# Tuning an antibody against a Fulvivirga DUF6686 protein

Target, a DUF6686 family protein from Fulvivirga: MNCNIETLIVTKNGAITQCRDCQRIGFTFKNLLIGFDPDQFVGFGRFLSRINFEKHCIRHSAKPPYLIINTCHHDIQFALFREEFEEFRDMAQQAKLMLEVLGILGPC

Starting antibody Fv, numbered sequentially along each chain: VH: QVQLVESGGGLVKPGGSLRLSCAASGFTISSNVMNWVRQAPGKGLEWVGRIRSKGRGYTTDHAAPVKGRFAISRDDSENTLYLQMNSLKTEDTAVYYCTTALRGYDGDKPTVVAVWGQGTMVTVSS VL: DIQMTQSPSSLSASVGDRVTITCRAGQSIEKLLNWYQQKPGKAPKLLIYAASILQSGVPSRFSGSGSGTDFTLTISSLQREDFATYYCQQFSGLPSFGGGTKVEIK

Computed backbone of the complex, before any changes:
Amino acid sequence: MNCNIETLIVTKNGAITQCRDCQRIGFTFKNLLIGFDPDQFVGFGRFLSRINFEKHCIRHSAKPPYLIINTCHHDIQFALFREEFEEFRDMAQQAKLMLEVLGILGPC
Amino acid sequence: QVQLVESGGGLVKPGGSLRLSCAASGFTISSNVMNWVRQAPGKGLEWVGRIRSKGRGYTTDHAAPVKGRFAISRDDSENTLYLQMNSLKTEDTAVYYCTTALRGYDGDKPTVVAVWGQGTMVTVSS
Amino acid sequence: DIQMTQSPSSLSASVGDRVTITCRAGQSIEKLLNWYQQKPGKAPKLLIYAASILQSGVPSRFSGSGSGTDFTLTISSLQREDFATYYCQQFSGLPSFGGGTKVEIK
């Protein structure tokens, strides 16, 4: 089944898309694609906005600090450096705003 | 290219009814939220109501002044939005616009494109 | 319904002036606000969506800012074609417009 995929945002390392037919949202970052229903996507974006990188990052003397982000699959996690996390979070916020402007998420 | 065109406006007496149409061309409305907005002569913009896509159950919302008197419908196969106006009052006198937001691109960059019709005049007068 | 208070209702300015128009929402609307320009006899034109994102083709002298309850539209250097009426519109609840700001030549 072919979805009519439309792009909500494109960045250096990823993109967020939505199928016009089924409304599912695809969040691609580097080599990983995660699918969401719209409500799940909004919740994920809200979760990302609450993260304090300095407070929650893992520090290791041999490499830069990184942040672990859980997915809905407990065996799969993102490990993101600061700039990657900032890009990842900002993508989610901009896609959410685009969907709200288009009236797809809608209040309530 | 992309276009919305309203029709069906005219002169009607208080208590009368009128049905406005909004025909879309250059895009299909099937996945879009469609809105009606009005503007009384010399006054500001006033949102009238909206109808959601089929995927959102064709649900509608209306502004308080028109609730119960106006009904919004759509025919996606005819690519057309409708506004049924009943029990019209003189304060309903306005230019009526249909409008929607589309997904667009500026080069490869995603953006929003707002589409507005030219408006159709409804005059409610004795 | 979310009340939108737009000010000023009108202003006079000269070409080259910096113009600031404000909207205040009666409750937080996050960034769910659009700005429109309307010239006499024409349909409104979207300038800015989501408080700060410039619509494609809109000159960079237009900018929007704000979040929550207080929002501004700024024209950094007013041009002859910018004399128009400007409206904010929230879409956090049932959509509603501000009362408009007519920008007139001095």

None of these antibodies has been made or assayed, so every structure and binding effect is a computed prediction.

## Heavy-chain CDR-H1 and CDR-H3

What happens when heavy-chain Ser31Thr and Val112Ile slightly enlarge two side chains?

Prediction: Binding is essentially unchanged, and the starting antibody remains the working design. Thr31 hydrogen-bonds to target Arg20, which serine only grazes. Ile112 meets the same target Met98, Val101 and Leu102 as valine, while heavy-chain Ala101 loses touch with that leucine.

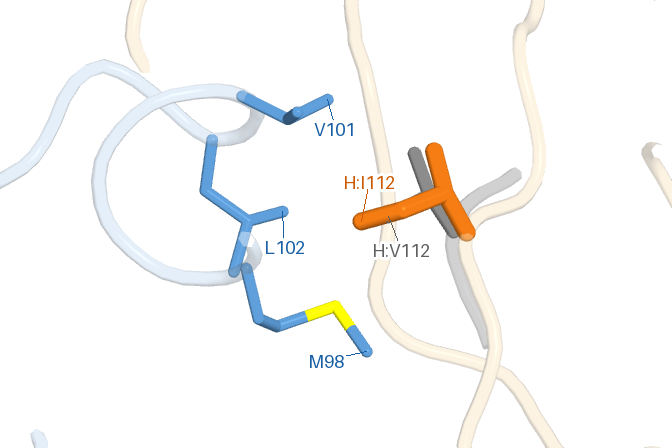
Heavy-chain Val112Ile beside target Met98, Val101 and Leu102, with the old side chain gray, the new one orange and target residues blue. These views use one predicted model apiece and draw its polar contacts as dashes; some don't hold up in repeat predictions, and the text doesn't count them.

What about adding charges, with heavy-chain Ser31Arg and light-chain Ser92Asp?

Prediction: Again binding is about the same, and neither mutation is kept. Arg31 forms a salt bridge with target Asp21 but also sits against target Arg20, so attraction and repulsion may cancel. Asp92, replacing a serine that skims target Pro107, finds no lasting partner.

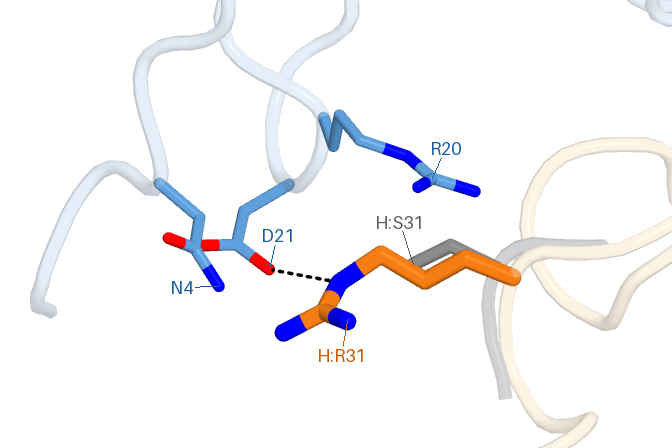
Heavy-chain Ser31Arg with target Asn4, Arg20 and Asp21.

How does CDR-H3 respond to heavy-chain Ala101Lys and Arg103Phe?

Prediction: This variant is a far better predicted binder and becomes the working design. Arg103's salt bridge to target Glu6 and hydrogen bond to Gln18 disappear, but Phe103 nestles among target Glu6, Leu8, Arg20, Leu102 and Ile104. That partly greasy pocket plausibly prefers a ring to a charge. Lys101 lies against target Val101, and heavy-chain Arg50 and Arg52 gain hydrogen bonds to the target's Pro107 backbone. The two mutations share the credit.

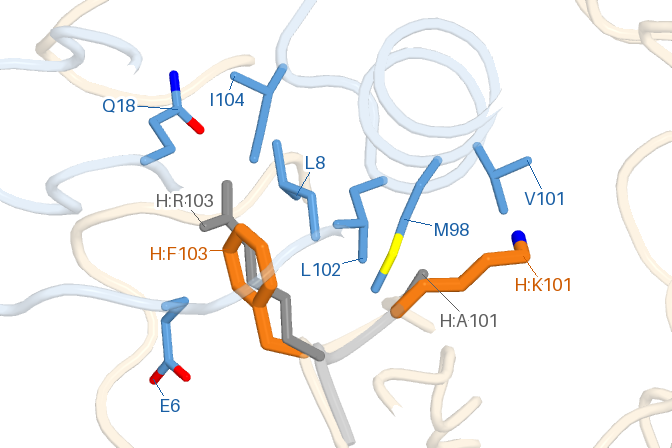
Heavy-chain Arg103Phe and Ala101Lys with target Glu6, Leu8, Val101, Leu102 and Ile104.

## CDR-H2, CDR-H3 and the light chain

Can the interface accommodate heavy-chain Arg50Ile and Pro110Asn together with light-chain Lys31Ile and Phe91Lys?

Prediction: The variant is far less likely to bind, by the model, which cannot place it reliably. In the working design, Arg50 holds the target's tail, Pro110 covers target Thr7, Leu8, Ile9 and Met98, and Lys31 and Phe91 lean on the target helix. Without a dependable structure, no single mutation can be blamed. The working design stands.

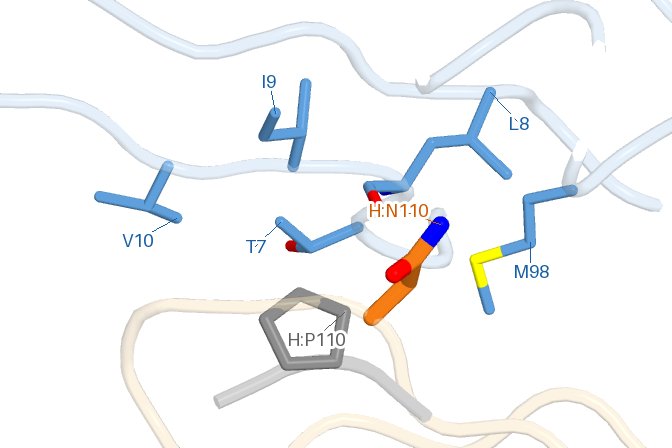
Heavy-chain Pro110Asn, overlaid on the earlier design's pose, with target Thr7 to Val10 and Met98.

What follows from heavy-chain Arg56Lys, which keeps its charge, and Pro110Thr?

Prediction: Binding is reduced, so both are dropped. In CDR-H2, Arg56 hydrogen-bonds to the backbone of target Gly103, Gly106 and Cys108, whereas lysine, lacking arginine's branched tip, bonds only to that of Ile104. Thr110 bonds to the target's Thr7 backbone but gives up proline's contacts with target Leu8, Ile9 and Met98.

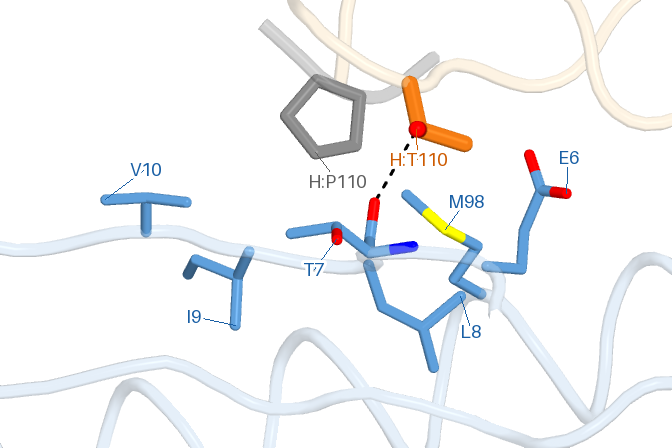
Heavy-chain Pro110Thr with target Glu6 to Val10 and Met98.

Suppose heavy-chain Thr28Trp adds a ring to CDR-H1 while Tyr105Leu takes one from CDR-H3?

Prediction: The pair is predicted to weaken binding greatly and is discarded. Tyr105 lies along target Thr7 and hydrogen-bonds to its backbone and to target Glu6. Leucine has no polar group for such bonds and makes no stable contact. Neither does Trp28, where threonine just reaches target Arg20.

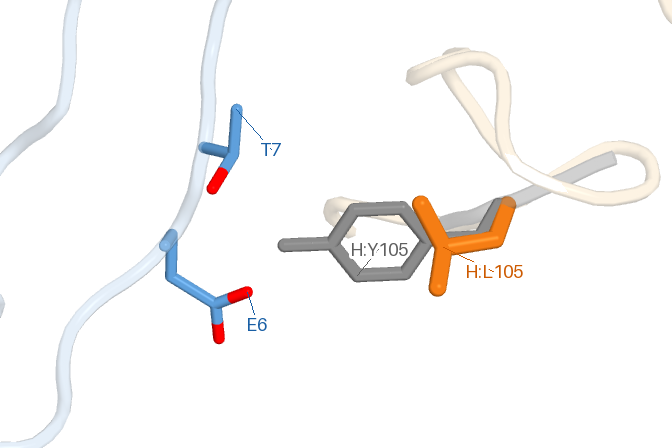
Heavy-chain Tyr105Leu with target Glu6 and Thr7.

How does heavy-chain Arg56Lys fare alongside Pro110Gly?

Prediction: This variant is inferior by the score and is not kept. Lys56 again bonds only to the target's Ile104 backbone. Glycine hardly reaches the target strand that proline covers, and probably loosens CDR-H3. Because both Lys56 variants also replace Pro110, the two effects cannot be separated.

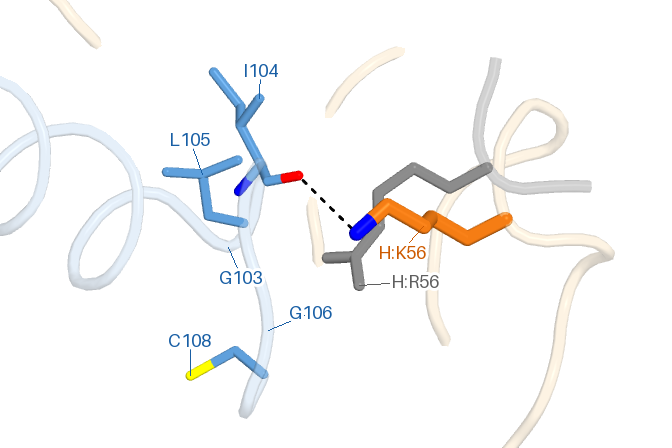
Heavy-chain Arg56Lys with target Gly103 to Gly106 and Cys108.

What do heavy-chain Arg56Phe and light-chain Tyr49Leu do?

Prediction: They give a much poorer predicted binder, leaving the working design in place. Phe56 rests against target Gln23 and Ile104 but cannot supply arginine's backbone hydrogen bonds, and heavy-chain Arg50 and Arg52 lose theirs to target Pro107. Leu49, a framework residue, still meets target Val101 as tyrosine does, so the loosened hold on the tail is the more visible explanation.

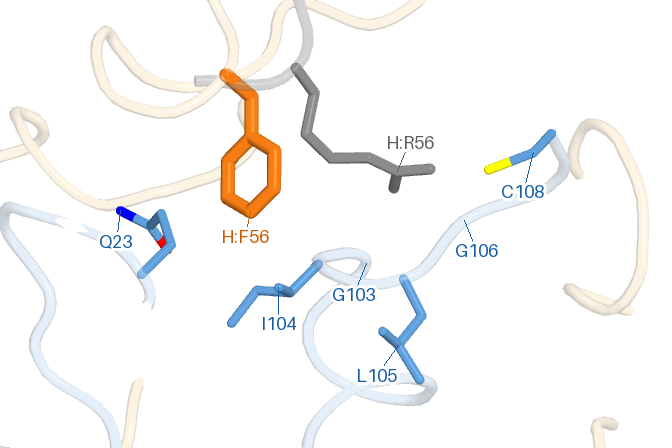
Heavy-chain Arg56Phe with target Gln23, Gly103 to Gly106 and Cys108.

What is the effect of heavy-chain Val33Gln in CDR-H1 and Gly55Ala in CDR-H2?

Prediction: Binding is improved, and both mutations join the working design. Gln33 sits against target Gly103, as valine does. Alanine's methyl reaches target Gln23, where glycine has no lasting contact, and may also stiffen the loop. The heavy-chain Ser31 backbone gains a hydrogen bond to target Arg20, although heavy-chain Arg50 loses its bond to target Pro107.

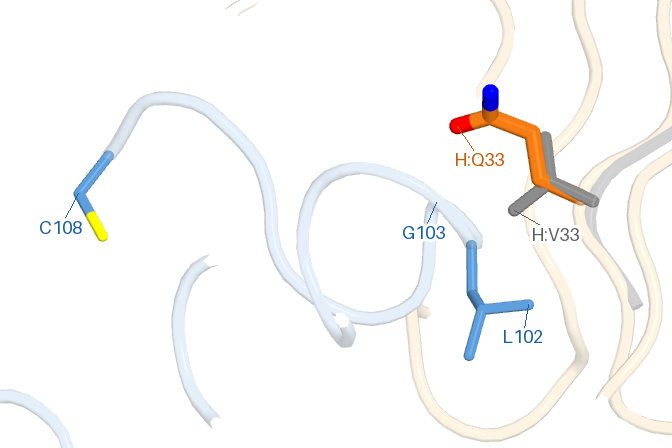
Heavy-chain Val33Gln with target Leu102, Gly103 and Cys108.

## The pocket and the target helix

How do heavy-chain Ala55Arg, Phe103Tyr and Tyr105Leu combine with light-chain Ser92Tyr?

Prediction: The variant is less likely to bind, by the model, and is set aside. Tyr103 bonds to the target's Thr7 backbone but leaves target Leu8, Arg20, Leu102 and Ile104, perhaps drawn away by its hydroxyl. Leu105 again loses tyrosine's hold on the strand. Arg55 keeps alanine's contact with target Gln23, and Tyr92 merely brushes the tail.

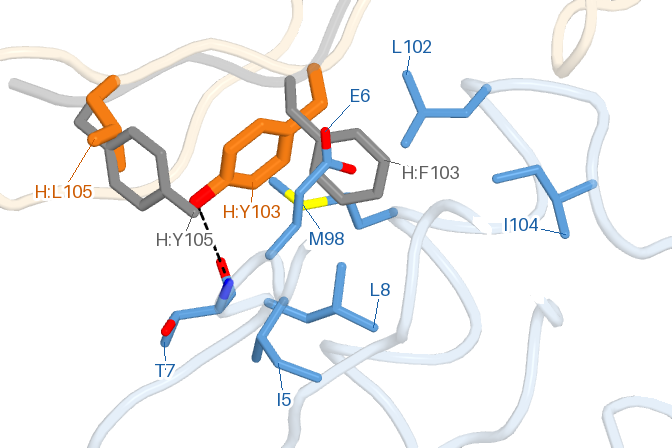
Heavy-chain Phe103Tyr and Tyr105Leu with target Glu6, Thr7, Leu8, Met98, Leu102 and Ile104.

What comes of two tryptophans, heavy-chain Thr59Trp and light-chain Tyr49Trp?

Prediction: Binding is reduced, and the working design stays. Trp59 reaches target Cys108 from a previously idle position, and Trp49 adds target Met98 to tyrosine's contact with Val101. Heavy-chain Pro110 slips off target Ile9, but the contacts, mostly gains, do not explain the decline.

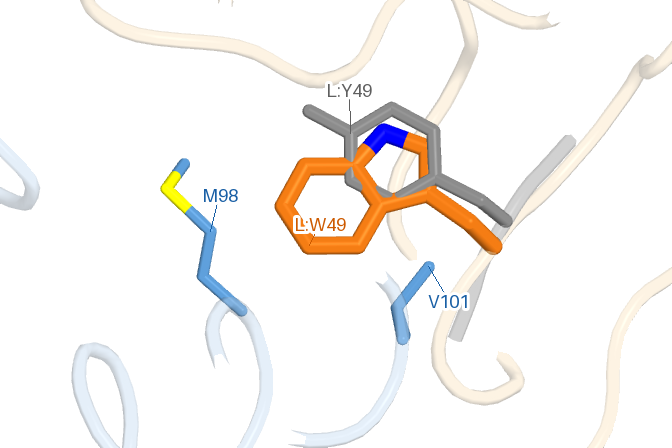
Light-chain Tyr49Trp with target Met98 and Val101.

What if the CDR-H3 ring moves one place, through heavy-chain Leu102Phe and Phe103Ser?

Prediction: The result is a poorer predicted binder and is not adopted. Phe102, like the leucine it replaces, only grazes target Leu102. Ser103 hydrogen-bonds to target Glu6 but is too small to fill the pocket, suggesting that the ring's exact position matters.

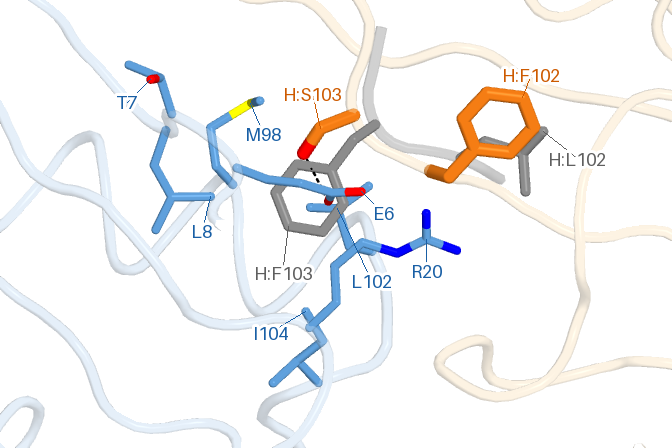
Heavy-chain Phe103Ser and Leu102Phe with target Glu6, Leu8, Arg20, Leu102 and Ile104.

How do light-chain Ile53Leu and Phe91Pro affect the interface?

Prediction: They are predicted to weaken binding, so neither stays. In CDR-L3, Phe91 lies across target Glu100 and Val101, while proline makes no steady contact. Leu53 in CDR-L2 gains only a faint touch of target Gln94, probably too little to compensate.

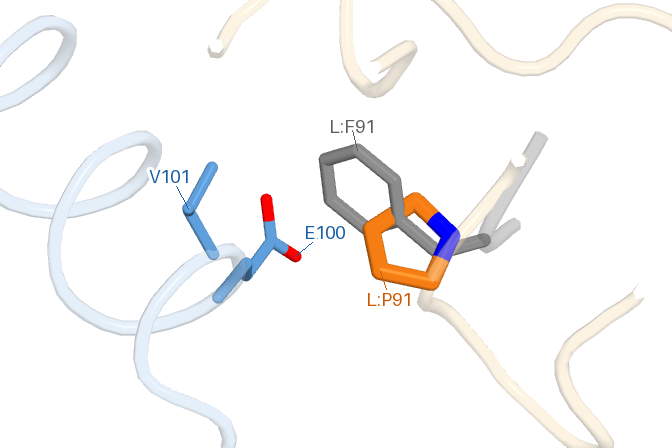
Light-chain Phe91Pro with target Glu100 and Val101.

What about light-chain Lys31Arg and Tyr49Asp?

Prediction: This variant is far inferior by the score and is dropped. Arg31, like lysine, hardly reaches target Leu97. Asp49 still touches target Val101, but pressing a charge against a hydrophobic side chain probably costs it favorable contact with water. Heavy-chain Phe103 also loses target Arg20 and Ile104.

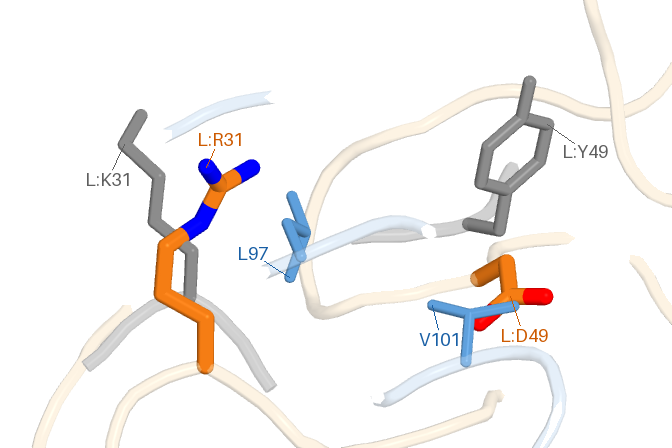
Light-chain Tyr49Asp and Lys31Arg with target Leu97 and Val101.

Is there room for heavy-chain Pro110Met and light-chain Lys31Tyr?

Prediction: Binding is sharply reduced, no trustworthy complex emerges, and the working design holds. Lys31 has little contact with the target to lose, whereas Pro110 covers the strand and may fix the shape of CDR-H3. Losing proline is the likelier cause, though tyrosine's bulk could contribute.

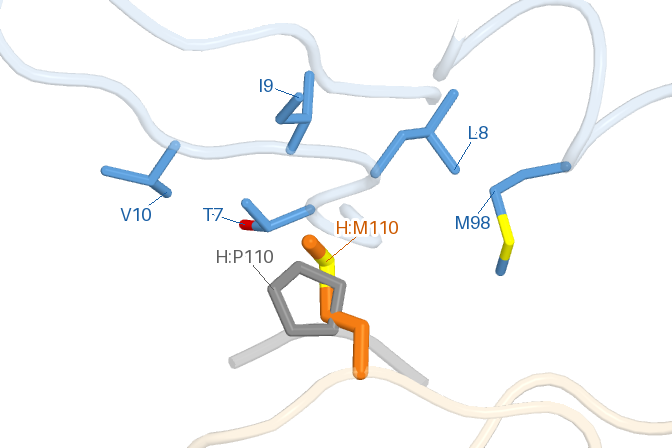
Heavy-chain Pro110Met with target Thr7 to Val10 and Met98.

What happens when heavy-chain Phe103Arg restores the original residue alongside light-chain Tyr49Trp?

Prediction: The variant is less likely to bind, by the model, and is not carried forward. Arg103 regains its bonds to target Glu6 and Gln18, but loses target Ile104 and brings a positive charge near target Arg20. Trp49 again spans target Met98 and Val101. This fits a pocket that prefers phenylalanine, although Trp49 may share responsibility.

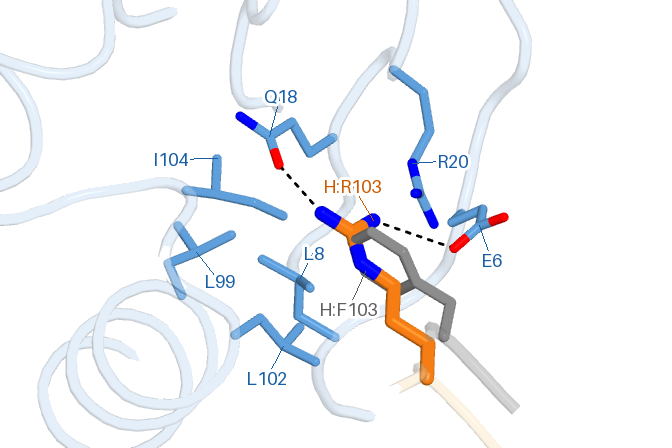
Heavy-chain Phe103Arg with target Glu6, Leu8, Gln18, Arg20, Leu102 and Ile104.

## CDR-H2 and the target's tail

How do heavy-chain Arg52Tyr, Thr59Trp and Leu102Asp work with light-chain Tyr49Trp?

Prediction: Together they are predicted to strengthen binding, and all enter the working design. Tyr52 covers target Gly106 and Pro107, where arginine has only a slight contact. Trp59 also meets that proline, whose ring suits aromatic partners. Asp102 turns a marginal position into a salt bridge with target Arg20, and Trp49 spans target Met98 and Val101. Heavy-chain Gln33 and Arg56 gain hydrogen bonds to the target's Gly103 backbone and Gln23, respectively. Since the tryptophans by themselves reduce predicted binding, Tyr52, Asp102 or both make the difference.

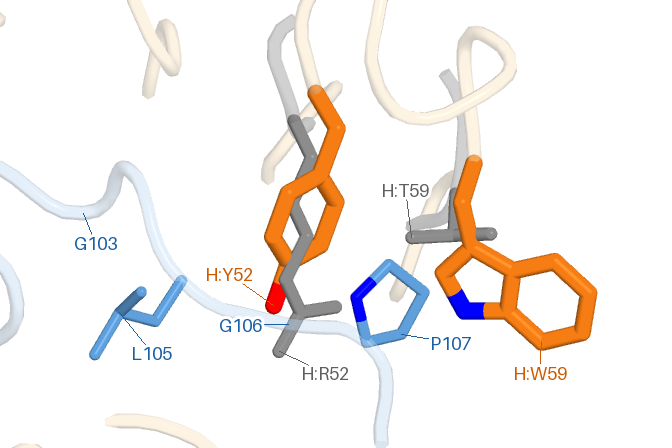
Heavy-chain Arg52Tyr and Thr59Trp with target Gly103, Leu105, Gly106 and Pro107.

## What this target wants

The best design carries heavy-chain Val33Gln, Arg52Tyr, Gly55Ala, Thr59Trp, Ala101Lys, Leu102Asp and Arg103Phe, plus light-chain Tyr49Trp. It is a far better predicted binder than the start, with a confidently modelled interface.

Its sequence: VH: QVQLVESGGGLVKPGGSLRLSCAASGFTISSNQMNWVRQAPGKGLEWVGRIYSKARGYWTDHAAPVKGRFAISRDDSENTLYLQMNSLKTEDTAVYYCTTKDFGYDGDKPTVVAVWGQGTMVTVSS VL: DIQMTQSPSSLSASVGDRVTITCRAGQSIEKLLNWYQQKPGKAPKLLIWAASILQSGVPSRFSGSGSGTDFTLTISSLQREDFATYYCQQFSGLPSFGGGTKVEIK

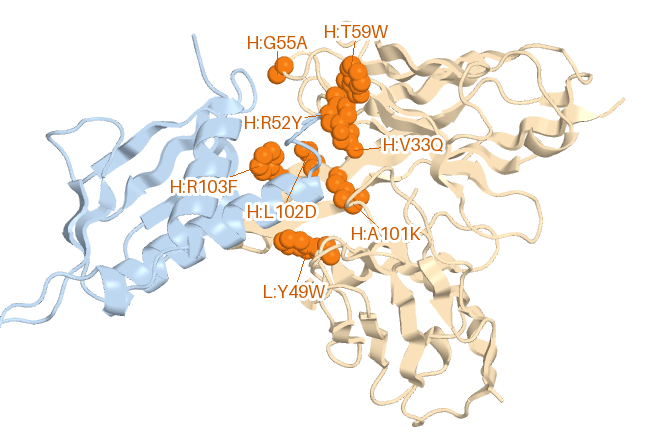
The whole final complex, with the target pale blue, the binder pale orange and side chains that differ from the start as orange spheres.

In heavy-chain CDR-H3, the predictions favor Phe103 in the pocket lined by target Leu8, Leu102 and Ile104, Tyr105 and Pro110 along the target strand, and acidic Asp102 facing target Arg20. Against the target helix, they favor heavy-chain Lys101 and hydrophobic Val112, with aromatic rings at light-chain 49 and 91. Around the target's tail, they favor heavy-chain Gln33 and Arg56 as hydrogen-bond donors, Tyr52 and Trp59 together at target Pro107, and small Ala55 beside target Gln23.

The predictions argue against replacing heavy-chain Arg56, Phe103, Tyr105 or Pro110, or light-chain Phe91, and against an acid at light-chain 49. Because every mutation here comes with others, these preferences are inferences, and added contacts alone do not guarantee a better predicted binder.